Interviewer: What is the target, and what are the two starting sequences?

Designer: The target is the dinitrogenase iron-molybdenum cofactor biosynthesis domain-containing protein from Spirochaetota.

Target sequence: MRIAVIAASEKRSERLTRCAQALSRQFSVEGHVSDFFTTTDSRFSTYDYLVVCSEPSGAGSAMGKKLGVQLSQGGNLVGKRSMAILVKSGLLPRKALANMMKILEKEGMVVTMAELVANEAESAAAAREAPLIRG

Starting binder, a nanobody, with residues counted sequentially along the chain: QVQLVESGGGLVQAGGSLRLSCAASGSPISNYYVGWYRQAPGKQRDFLAVIMLSGITHYADSVKGRFTISRDNAKNTAYLQMNSLKVEDTAVYYCAALRFGRPGFDYWGQGTQVTVSS

Predicted structure:
Amino acid sequence: MRIAVIAASEKRSERLTRCAQALSRQFSVEGHVSDFFTTTDSRFSTYDYLVVCSEPSGAGSAMGKKLGVQLSQGGNLVGKRSMAILVKSGLLPRKALANMMKILEKEGMVVTMAELVANEAESAAAAREAPLIRG
Amino acid sequence: QVQLVESGGGLVQAGGSLRLSCAASGSPISNYYVGWYRQAPGKQRDFLAVIMLSGITHYADSVKGRFTISRDNAKNTAYLQMNSLKVEDTAVYYCAALRFGRPGFDYWGQGTQVTVSS
Repeated sequence: MRIAVIAASEKRSERLTRCAQALSRQFSVEGHVSDFFTTTDSRFSTYDYLVVCSEPSGAGSAMGKKLGVQLSQGGNLVGKRSMAILVKSGLLPRKALANMMKILEKEGMVVTMAELVANEAESAAAAREAPLIRG
Repeated sequence: QVQLVESGGGLVQAGGSLRLSCAASGSPISNYYVGWYRQAPGKQRDFLAVIMLSGITHYADSVKGRFTISRDNAKNTAYLQMNSLKVEDTAVYYCAALRFGRPGFDYWGQGTQVTVSS
């Protein structure tokens, strides 16, 4: 499969980047073509599966505006199968993940898996569990 | 887990209409994203429509304005209303239920054939 791993947040942290890279590497180890993105790219819609990695914009559950803007500029994502990965931070990580999922749904993305991760090992584990099927 | 059974396929003339049903059992359909897909022989499976947990709907450009996805939670059934059918709509139509979480699961029906004649 061709997989886009997208790190998108109001502030890009080293932890977010390391977790997203760990996901991308694990997909490559499993024989997929995995491309890593930290910026807007109009080609997101050309991938078979999207992995969106983000973190809360602050200590609460808010996700900020940059995630939705970056996805809206990735082509037509309606019906695109995806994974939502939230890197745990702040006081309300489960609510932040729920807010993240609403952003993806607004773009028409089909979220097939949603996980909270703390580190690279948990990120790699999420990649191994991904329900990668065409559609 | 949920089991899905599609029905309502058949032969129809171009310009005609069909309503497909996706009957769910084993779990409430309201717990899932529900999608409709189609596959013509020798082609990849195409996305058509999805209804989200929130009830928001999205459509592929090829069917927008002609197809309508809906869900009746009391009947545990999702629907695809297909109007203004074209010969290129000929395919096997599948419904899918997508549960996210740990682990996420995809459930698929067996498919129903739709044939559009000119």

The structures and binding effects discussed here are all computed predictions; none has been measured.

Interviewer: What happens to binding if we go with lysine in place of Tyr33, in CDR1, and tyrosine in place of Arg102, in CDR3?

Designer: Binding is predicted to get much weaker. In the working design, Tyr33 hydrogen-bonds to the target's Glu105 and lies against Glu105, Val110 and Val111, while Arg102 rests on Glu115. The mutant has no reliable modelled placement, so its contacts can't be read. Lysine could attract Glu105, but it lacks tyrosine's combination of large ring and hydroxyl, which may be what counts. The two mutations aren't separated, and neither is kept.

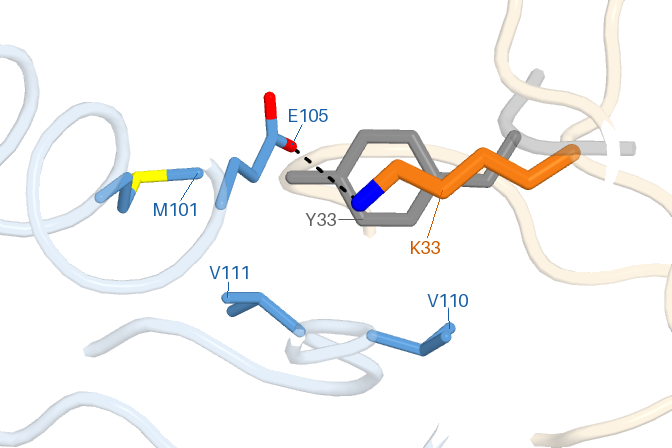
Lysine in place of Tyr33, with the old side chain in gray, the new one in orange and the target's Met101, Glu105, Val110 and Val111 in blue. The close-ups each come from a single predicted structure, whose polar contacts are dashed; some don't hold up in repeat predictions, and the text doesn't count them.

Interviewer: Does putting proline in place of Phe100 and serine in place of Gly101, both in CDR3, disrupt the binder's association with the target?

Designer: No, association is predicted to be strongly promoted. Pro100 keeps Phe100's contacts with Met101 and Val111. Residue 101 makes only light contact either way, moving from Met113 and Glu115 to Ala114, and the binder's Leu98 shifts from Val110 to Thr112. Proline's restricted backbone may help hold the loop in a binding shape, though the pair can't be credited separately. Both mutations join the working design.

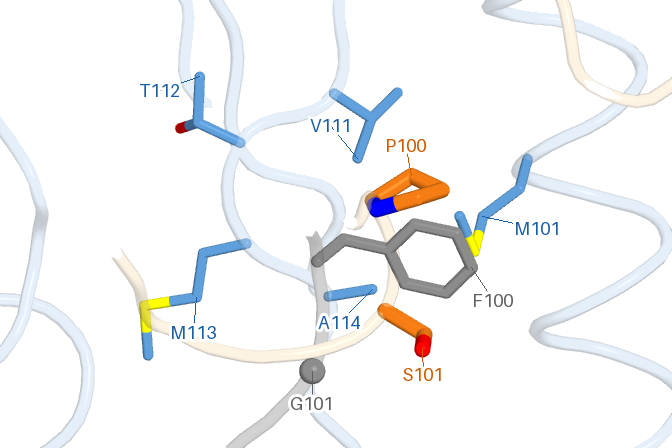
Proline in place of Phe100 and serine in place of Gly101, near the target's Met101, Val111, Thr112, Met113 and Ala114.

Interviewer: Is the mutant with proline in place of Arg99, next door in CDR3, predicted to be the better binder here?

Designer: No, it is predicted to be far worse. Arg99 itself only grazes the target's Thr112, and Pro99 only grazes Val111. The larger changes are around it: Pro100 loses Met101 and Val111, Leu98 swings from Thr112 back to Val110, and Ser101 picks up Met101. A likely reason is that a second, adjacent proline forces the loop into a different path. Arg99 stays.

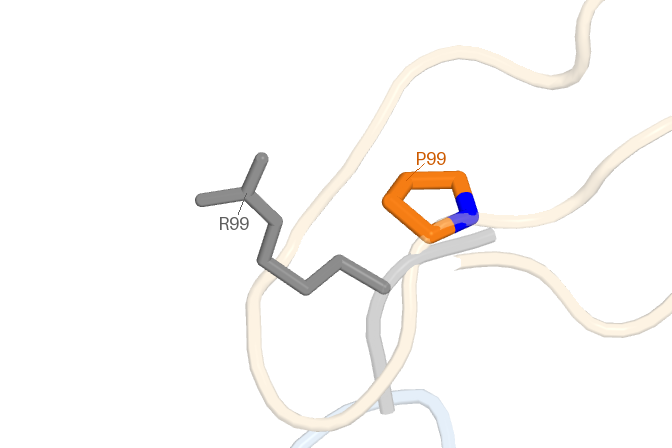
Proline in place of Arg99, with no target residue close enough to be drawn.

Interviewer: What happens to binding if we go with histidine in place of Tyr33 and isoleucine in place of Pro100?

Designer: It is predicted to weaken greatly. Tyr33 still has its hydrogen bond to Glu105 and its contacts with Val110 and Val111 in the working design, and Pro100 sits on Met101 and Val111. With both replaced, the model gives no dependable pose. Histidine has a ring, but a smaller one without the hydroxyl, and that may be part of the problem. Isoleucine may share the blame, so the working design is unchanged.

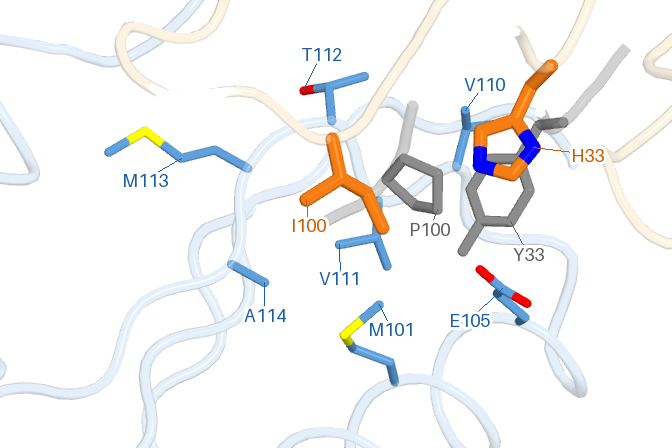
Histidine in place of Tyr33 and isoleucine in place of Pro100, near the target's Met101, Glu105, Val110, Val111, Thr112, Met113 and Ala114.

Interviewer: Does a triple mutant disrupt the association: glutamine in place of Met52 in CDR2, with asparagine in place of Leu98 and valine in place of Pro103 in CDR3?

Designer: Yes, association is predicted to be severely disrupted. Met52 lies against the target's Glu105 and Gly108. Gln52 keeps Glu105, loses Gly108, and hydrogen-bonds to the backbone of Glu105 and Met109. Asn98 still meets Thr112, and Val103 touches Glu129 as lightly as Pro103 did. Elsewhere, His58 loses a hydrogen bond to the backbone of Gly108, although Val50 gains Val110 and Ser101 gains a backbone-to-backbone hydrogen bond with Ala114. Perhaps the new polar contacts don't repay the loss of two greasy side chains. None of the three is kept.

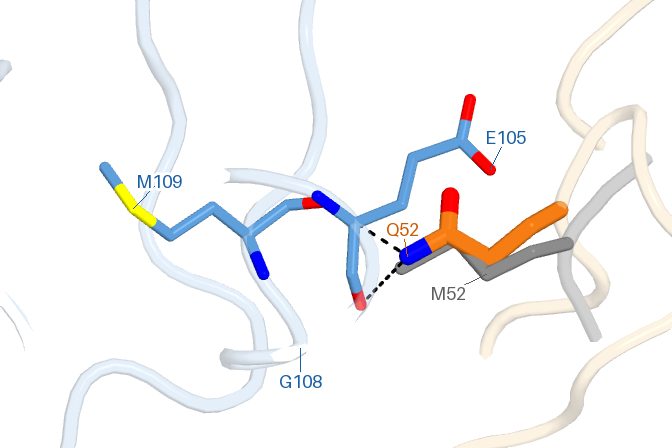
Glutamine in place of Met52, near the target's Glu105, Gly108 and Met109.

Interviewer: Is the mutant with phenylalanine in place of Tyr33 and alanine in place of Pro103 predicted to be the better binder?

Designer: No, it is predicted to be far worse. Phenylalanine keeps tyrosine's ring and drops only the hydroxyl, the group that can hydrogen-bond to Glu105. Pro103 has just a faint contact with Glu129 to lose. The mutant's pose is too uncertain to compare contacts. Losing the hydroxyl is a plausible cause, but alanine at 103 isn't ruled out. Tyr33 and Pro103 remain.

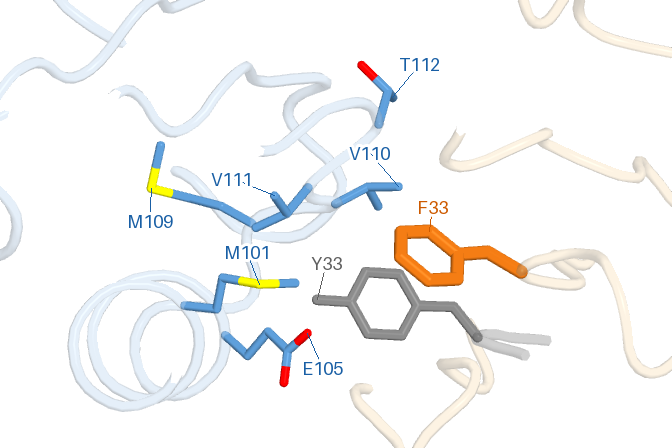
Phenylalanine in place of Tyr33, near the target's Met101, Glu105, Met109, Val110, Val111 and Thr112.

Interviewer: What happens to binding if we go with phenylalanine in place of Val50 and leucine in place of Met52, both in CDR2?

Designer: Binding is predicted to drop sharply. Val50 makes slight contact with Val110, and Met52 covers Glu105 and Gly108. Both replacements are hydrophobic, yet the model can't settle on a pose. Phenylalanine is much bulkier than valine and may crowd the site, but the leucine could matter too. Neither is carried forward.

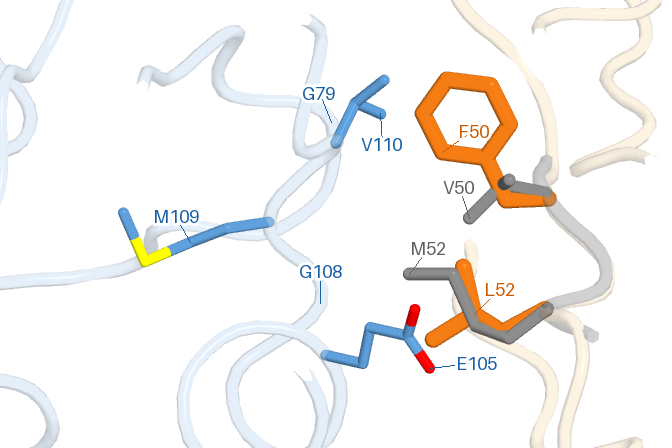
Phenylalanine in place of Val50 and leucine in place of Met52, near the target's Gly79, Glu105, Gly108, Met109 and Val110.

Interviewer: Does tryptophan in place of Val50, together with tyrosine in place of Leu98, disrupt the association?

Designer: Yes, the prediction is strong disruption, even though contacts increase. Trp50 now sits firmly on Val110, and Tyr98 covers Arg81, Val110 and Thr112, where Leu98 had only Thr112. Tyr33 gains a hydrogen bond to the backbone of Val111, Ser54's backbone gains one to Glu105, and Ile56 reaches Lys106. Against that, Phe47 loses Gly79 and Pro100 loses Met101. Those losses don't fully explain the result; strain from two bulky side chains is a guess. The working design stands.

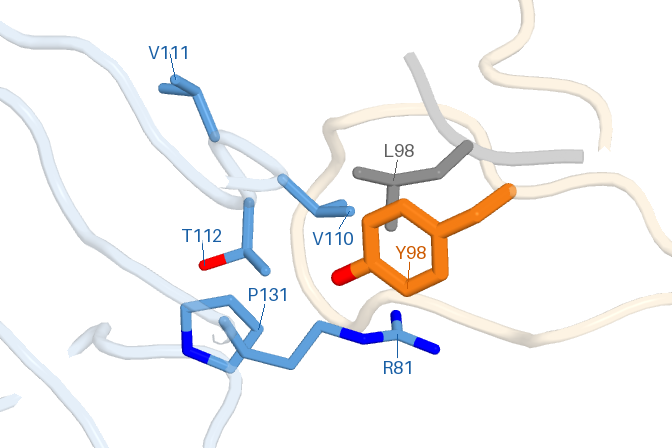
Tyrosine in place of Leu98, near the target's Arg81, Val110, Val111, Thr112 and Pro131.

Interviewer: Is the mutant with tyrosine in place of Leu98 and methionine in place of Gly104, in CDR3, predicted to be the better binder?

Designer: No, it is predicted to be far worse. Leu98 rests on Thr112, and Gly104 lightly meets Thr112 and Pro131. The mutant has no trustworthy pose, so nothing shows where the new side chains go. Both are larger than what they replace, so crowding is possible, but the two can't be told apart. Neither is kept.

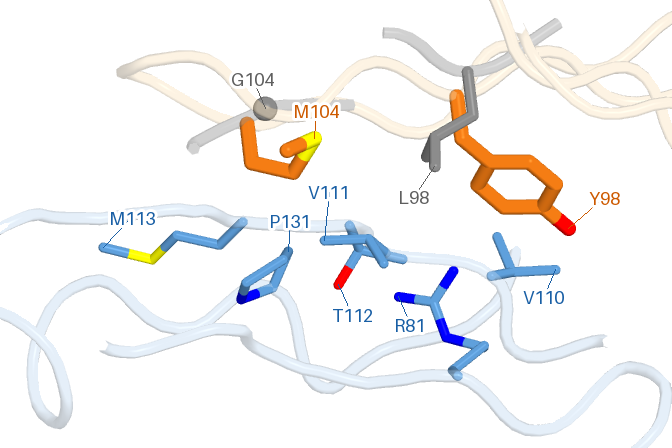
Tyrosine in place of Leu98 and methionine in place of Gly104, near the target's Arg81, Val110, Val111, Thr112, Met113 and Pro131.

Interviewer: What happens to binding with glutamine in place of Met52, glutamate in place of Ser101 and threonine in place of Arg102?

Designer: It is predicted to become much weaker. Met52 holds its place against Glu105 and Gly108, while Ser101 and Arg102 make light contact with Ala114 and Met113. The mutant's pose is unreliable. Adding a negative charge and removing a positive one near the target's Glu115 looks unfavorable, though glutamine may contribute as well. All three are dropped.

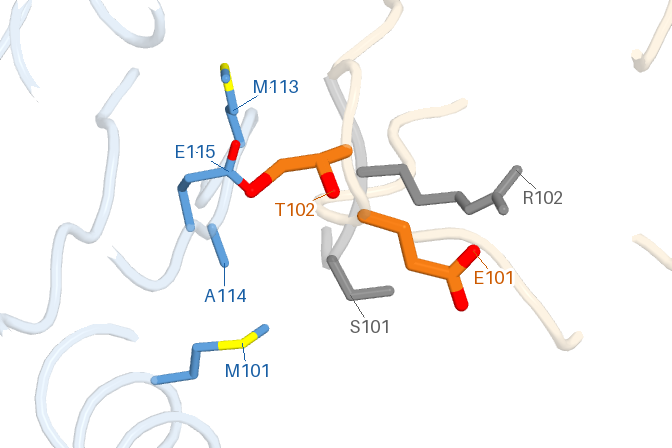
Glutamate in place of Ser101 and threonine in place of Arg102, near the target's Met101, Met113, Ala114 and Glu115.

Interviewer: Does leucine in place of Pro100, with glycine in place of Pro103, disrupt the association?

Designer: Yes, association is predicted to be heavily disrupted. Yet Leu100 keeps Met101 and Val111 and adds Thr112, Gly103 forms a backbone-to-backbone hydrogen bond with Glu129, and Leu98 gains Val110. The contacts don't explain the loss. One possibility is that leucine lacks proline's stiffening effect on the loop. Both prolines stay.

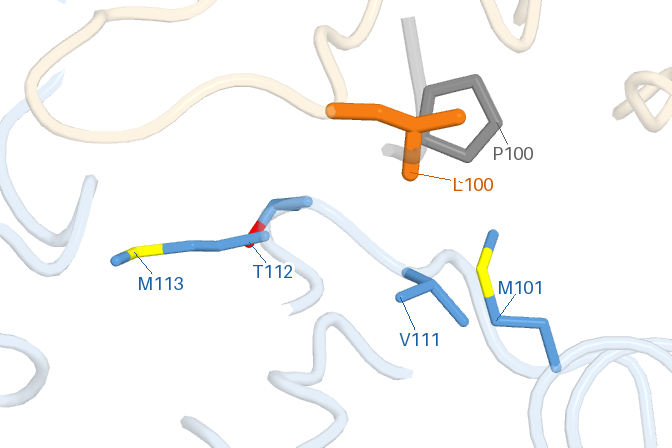
Leucine in place of Pro100, near the target's Met101, Val111, Thr112 and Met113.

Interviewer: Is the mutant with lysine in place of His58, in CDR2, plus glycine in place of Pro103 and methionine in place of Gly104, predicted to be the better binder?

Designer: Yes, it is predicted to be better, by a clear margin. His58 meets Val78 and Gly108 and hydrogen-bonds to the backbone of Glu105 and Gly108. Lys58 keeps both neighbors, adds Lys106, and hydrogen-bonds to that residue's backbone instead. Gly103 makes a backbone-to-backbone hydrogen bond with Glu129, while Met104 only brushes Pro131. Ser54's backbone now hydrogen-bonds to Glu105, Ile56 reaches Lys106, and Ser101 pairs backbone to backbone with Thr112; Pro100 loses Met101. Lysine's longer reach may help, but the credit belongs to the trio. All three are carried forward.

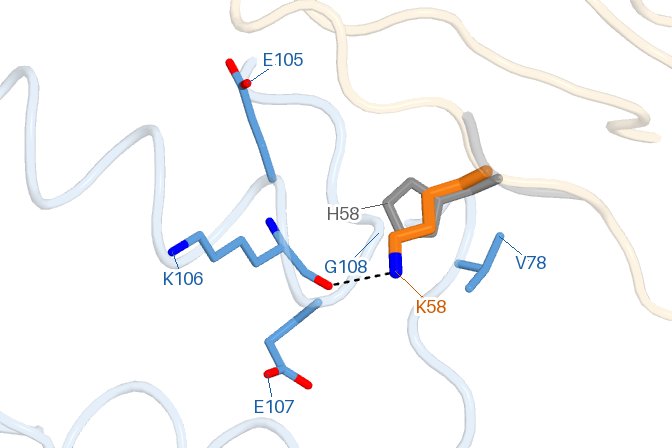
Lysine in place of His58, near the target's Val78, Glu105, Lys106, Glu107 and Gly108.

Interviewer: What happens to binding with alanine in place of Gly103 and glycine in place of Phe105, in CDR3?

Designer: Nothing much; it is predicted to be roughly unchanged. Ala103 keeps the backbone hydrogen bond with Glu129. Phe105 lies against Pro131 and Ile133, and Gly105 has no lasting contact at all. Phe105's contacts may therefore add little, unless alanine offsets their loss. The working design keeps Gly103 and Phe105.

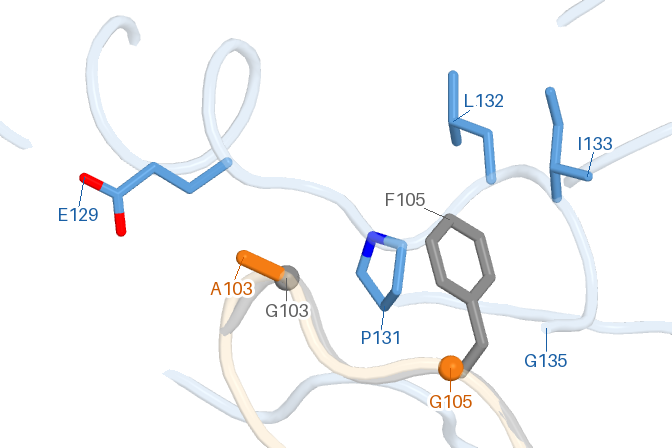
Alanine in place of Gly103 and glycine in place of Phe105, near the target's Glu129, Pro131, Leu132, Ile133 and Gly135.

Interviewer: Does isoleucine in place of Tyr59, in CDR2, with proline in place of Leu98, disrupt the association?

Designer: Yes, the predicted disruption is severe. Residue 59 touches Val78 only lightly before and after. Leu98 rests on Thr112, whereas Pro98 moves to Val110. Pro100 regains Met101, but Ser54 loses its backbone hydrogen bond to Glu105, Ile56 loses Lys106, and Ser101 loses its backbone pairing with Thr112. Proline at 98 may bend the loop away from its working shape, although isoleucine isn't excluded. Neither is adopted.

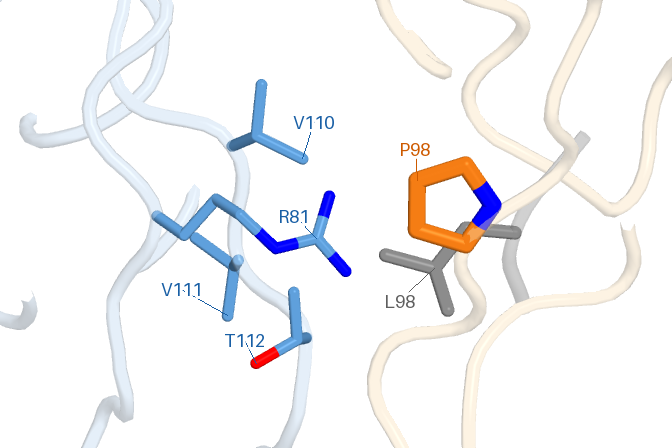
Proline in place of Leu98, near the target's Arg81, Val110, Val111 and Thr112.

Interviewer: Is the mutant with glycine in place of Ser54, in CDR2, predicted to be the better binder?

Designer: No, it is predicted to be far worse, and this mutation stands alone. Ser54 hydrogen-bonds to Glu105 through both its side chain and its backbone; Gly54 has no steady contact. Ile56 also loses Lys106, and Ser101 and Gly103 lose their backbone hydrogen bonds with Thr112 and Glu129, while Pro100 gains Met101. Glycine has no hydroxyl to offer Glu105, which probably starts the trouble. Ser54 stays.

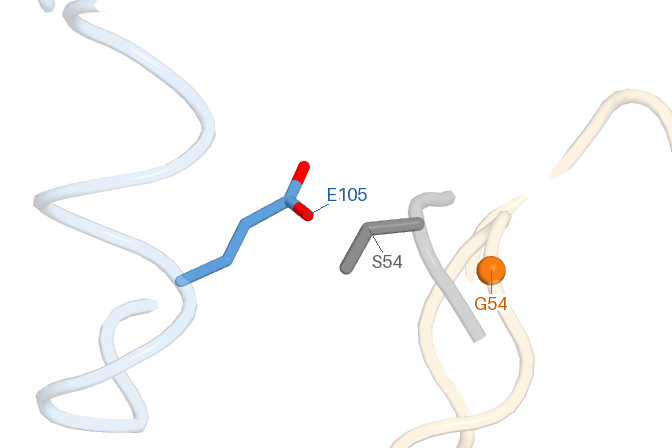
Glycine in place of Ser54, near the target's Glu105.

Interviewer: What happens to binding if we go with alanine in place of Met104?

Designer: It is predicted to improve, plainly. Met104 only skims Pro131, but Ala104 settles against it. Tyr33 also gains a hydrogen bond to the backbone of Val111, while Phe105 gives up Pro131 and Ile133. The smaller side chain may allow a closer fit. As the only mutation here, alanine earns the credit and joins the working design.

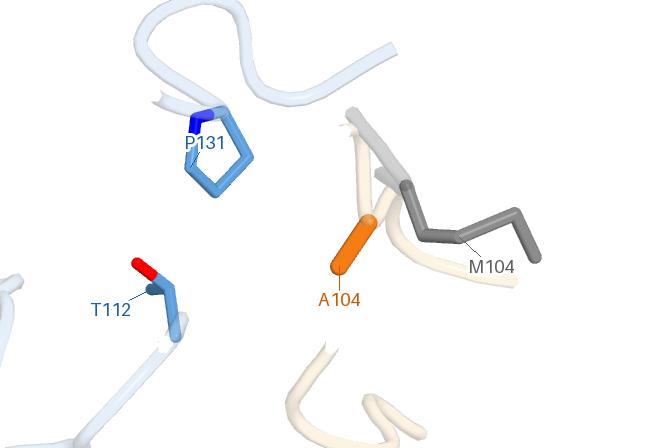
Alanine in place of Met104, near the target's Thr112 and Pro131.

Interviewer: Does phenylalanine in place of Ala104 disrupt the association?

Designer: Yes, association is predicted to be disrupted, clearly though not drastically. Ala104 sits on Pro131; Phe104 reaches Ile133 instead. Tyr37, in the framework, gains a hydrogen bond to Arg81, but Ile56 loses Glu105. The large ring may simply be too big for a spot that suits alanine. Ala104 stays.

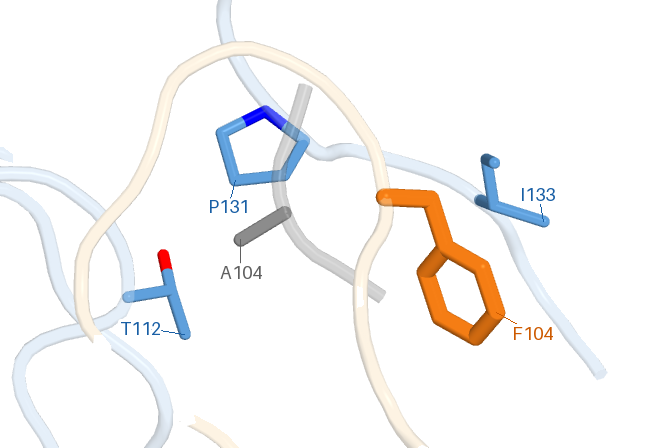
Phenylalanine in place of Ala104, near the target's Thr112, Pro131 and Ile133.

Interviewer: Is the mutant with leucine in place of Pro100, glycine in place of Ser101 and leucine in place of Phe105 predicted to be the better binder?

Designer: No, it is predicted to be far worse. Leu100 presses more firmly than Pro100 on Met101, Val111, Thr112 and Met113. Gly101 keeps the backbone hydrogen bond with Thr112, and Leu105 gains Gly135 where Phe105 had no steady contact. Contacts grow while predicted binding falls, so they don't explain it. Losing proline's stiffness is again a possible cause. None of the three is kept.

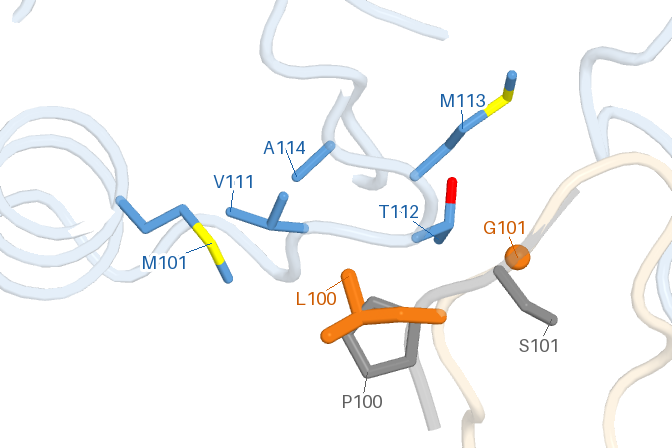
Leucine in place of Pro100 and glycine in place of Ser101, near the target's Met101, Val111, Thr112, Met113 and Ala114.

Interviewer: Which design is the overall best, then?

Designer: The one with alanine at 104. Relative to the start, it carries Lys58, Pro100, Ser101, Gly103 and Ala104, and it is predicted to bind far better.

Final design: QVQLVESGGGLVQAGGSLRLSCAASGSPISNYYVGWYRQAPGKQRDFLAVIMLSGITKYADSVKGRFTISRDNAKNTAYLQMNSLKVEDTAVYYCAALRPSRGAFDYWGQGTQVTVSS

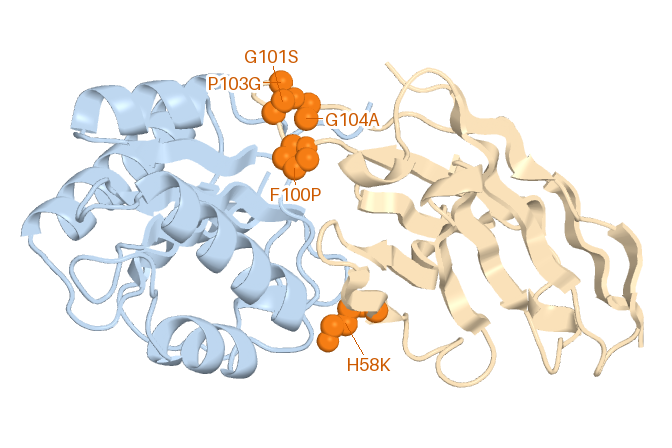
The whole final complex, with the target in pale blue, the binder in pale orange and the side chains that differ from the start as orange spheres.

Interviewer: What does this target want from a binder?

Designer: The predictions favor a few clear features. At 33, keep tyrosine, whose ring meets Val110 and Val111 and whose hydroxyl can serve Glu105; lysine, histidine and phenylalanine all fare far worse, though always alongside another mutation. At 54, keep serine for Glu105; glycine fails on its own.

At 52, methionine is favored over glutamine or leucine, and at 50 small valine over phenylalanine or tryptophan, but those tests are all combined ones. Lysine at 58 looks useful for reaching Lys106, as part of a successful trio.

In CDR3, leucine at 98 and proline at 100 are favored over every tested alternative, with the same caution about companions. Avoid proline at 99, which fails alone. At 104, choose alanine over methionine or phenylalanine, both direct comparisons. Position 105 seems more forgiving, since glycine is tolerated there alongside alanine at 103.

Charge deserves care too. In the final model, Arg102 forms a salt bridge with Glu115, and Asp106 forms one with Arg81. Replacing Arg102 accompanies large predicted losses, never in isolation; Asp106 is untested.

Finally, don't just count contacts. Leucine at 100 adds them twice, and predicted binding still falls.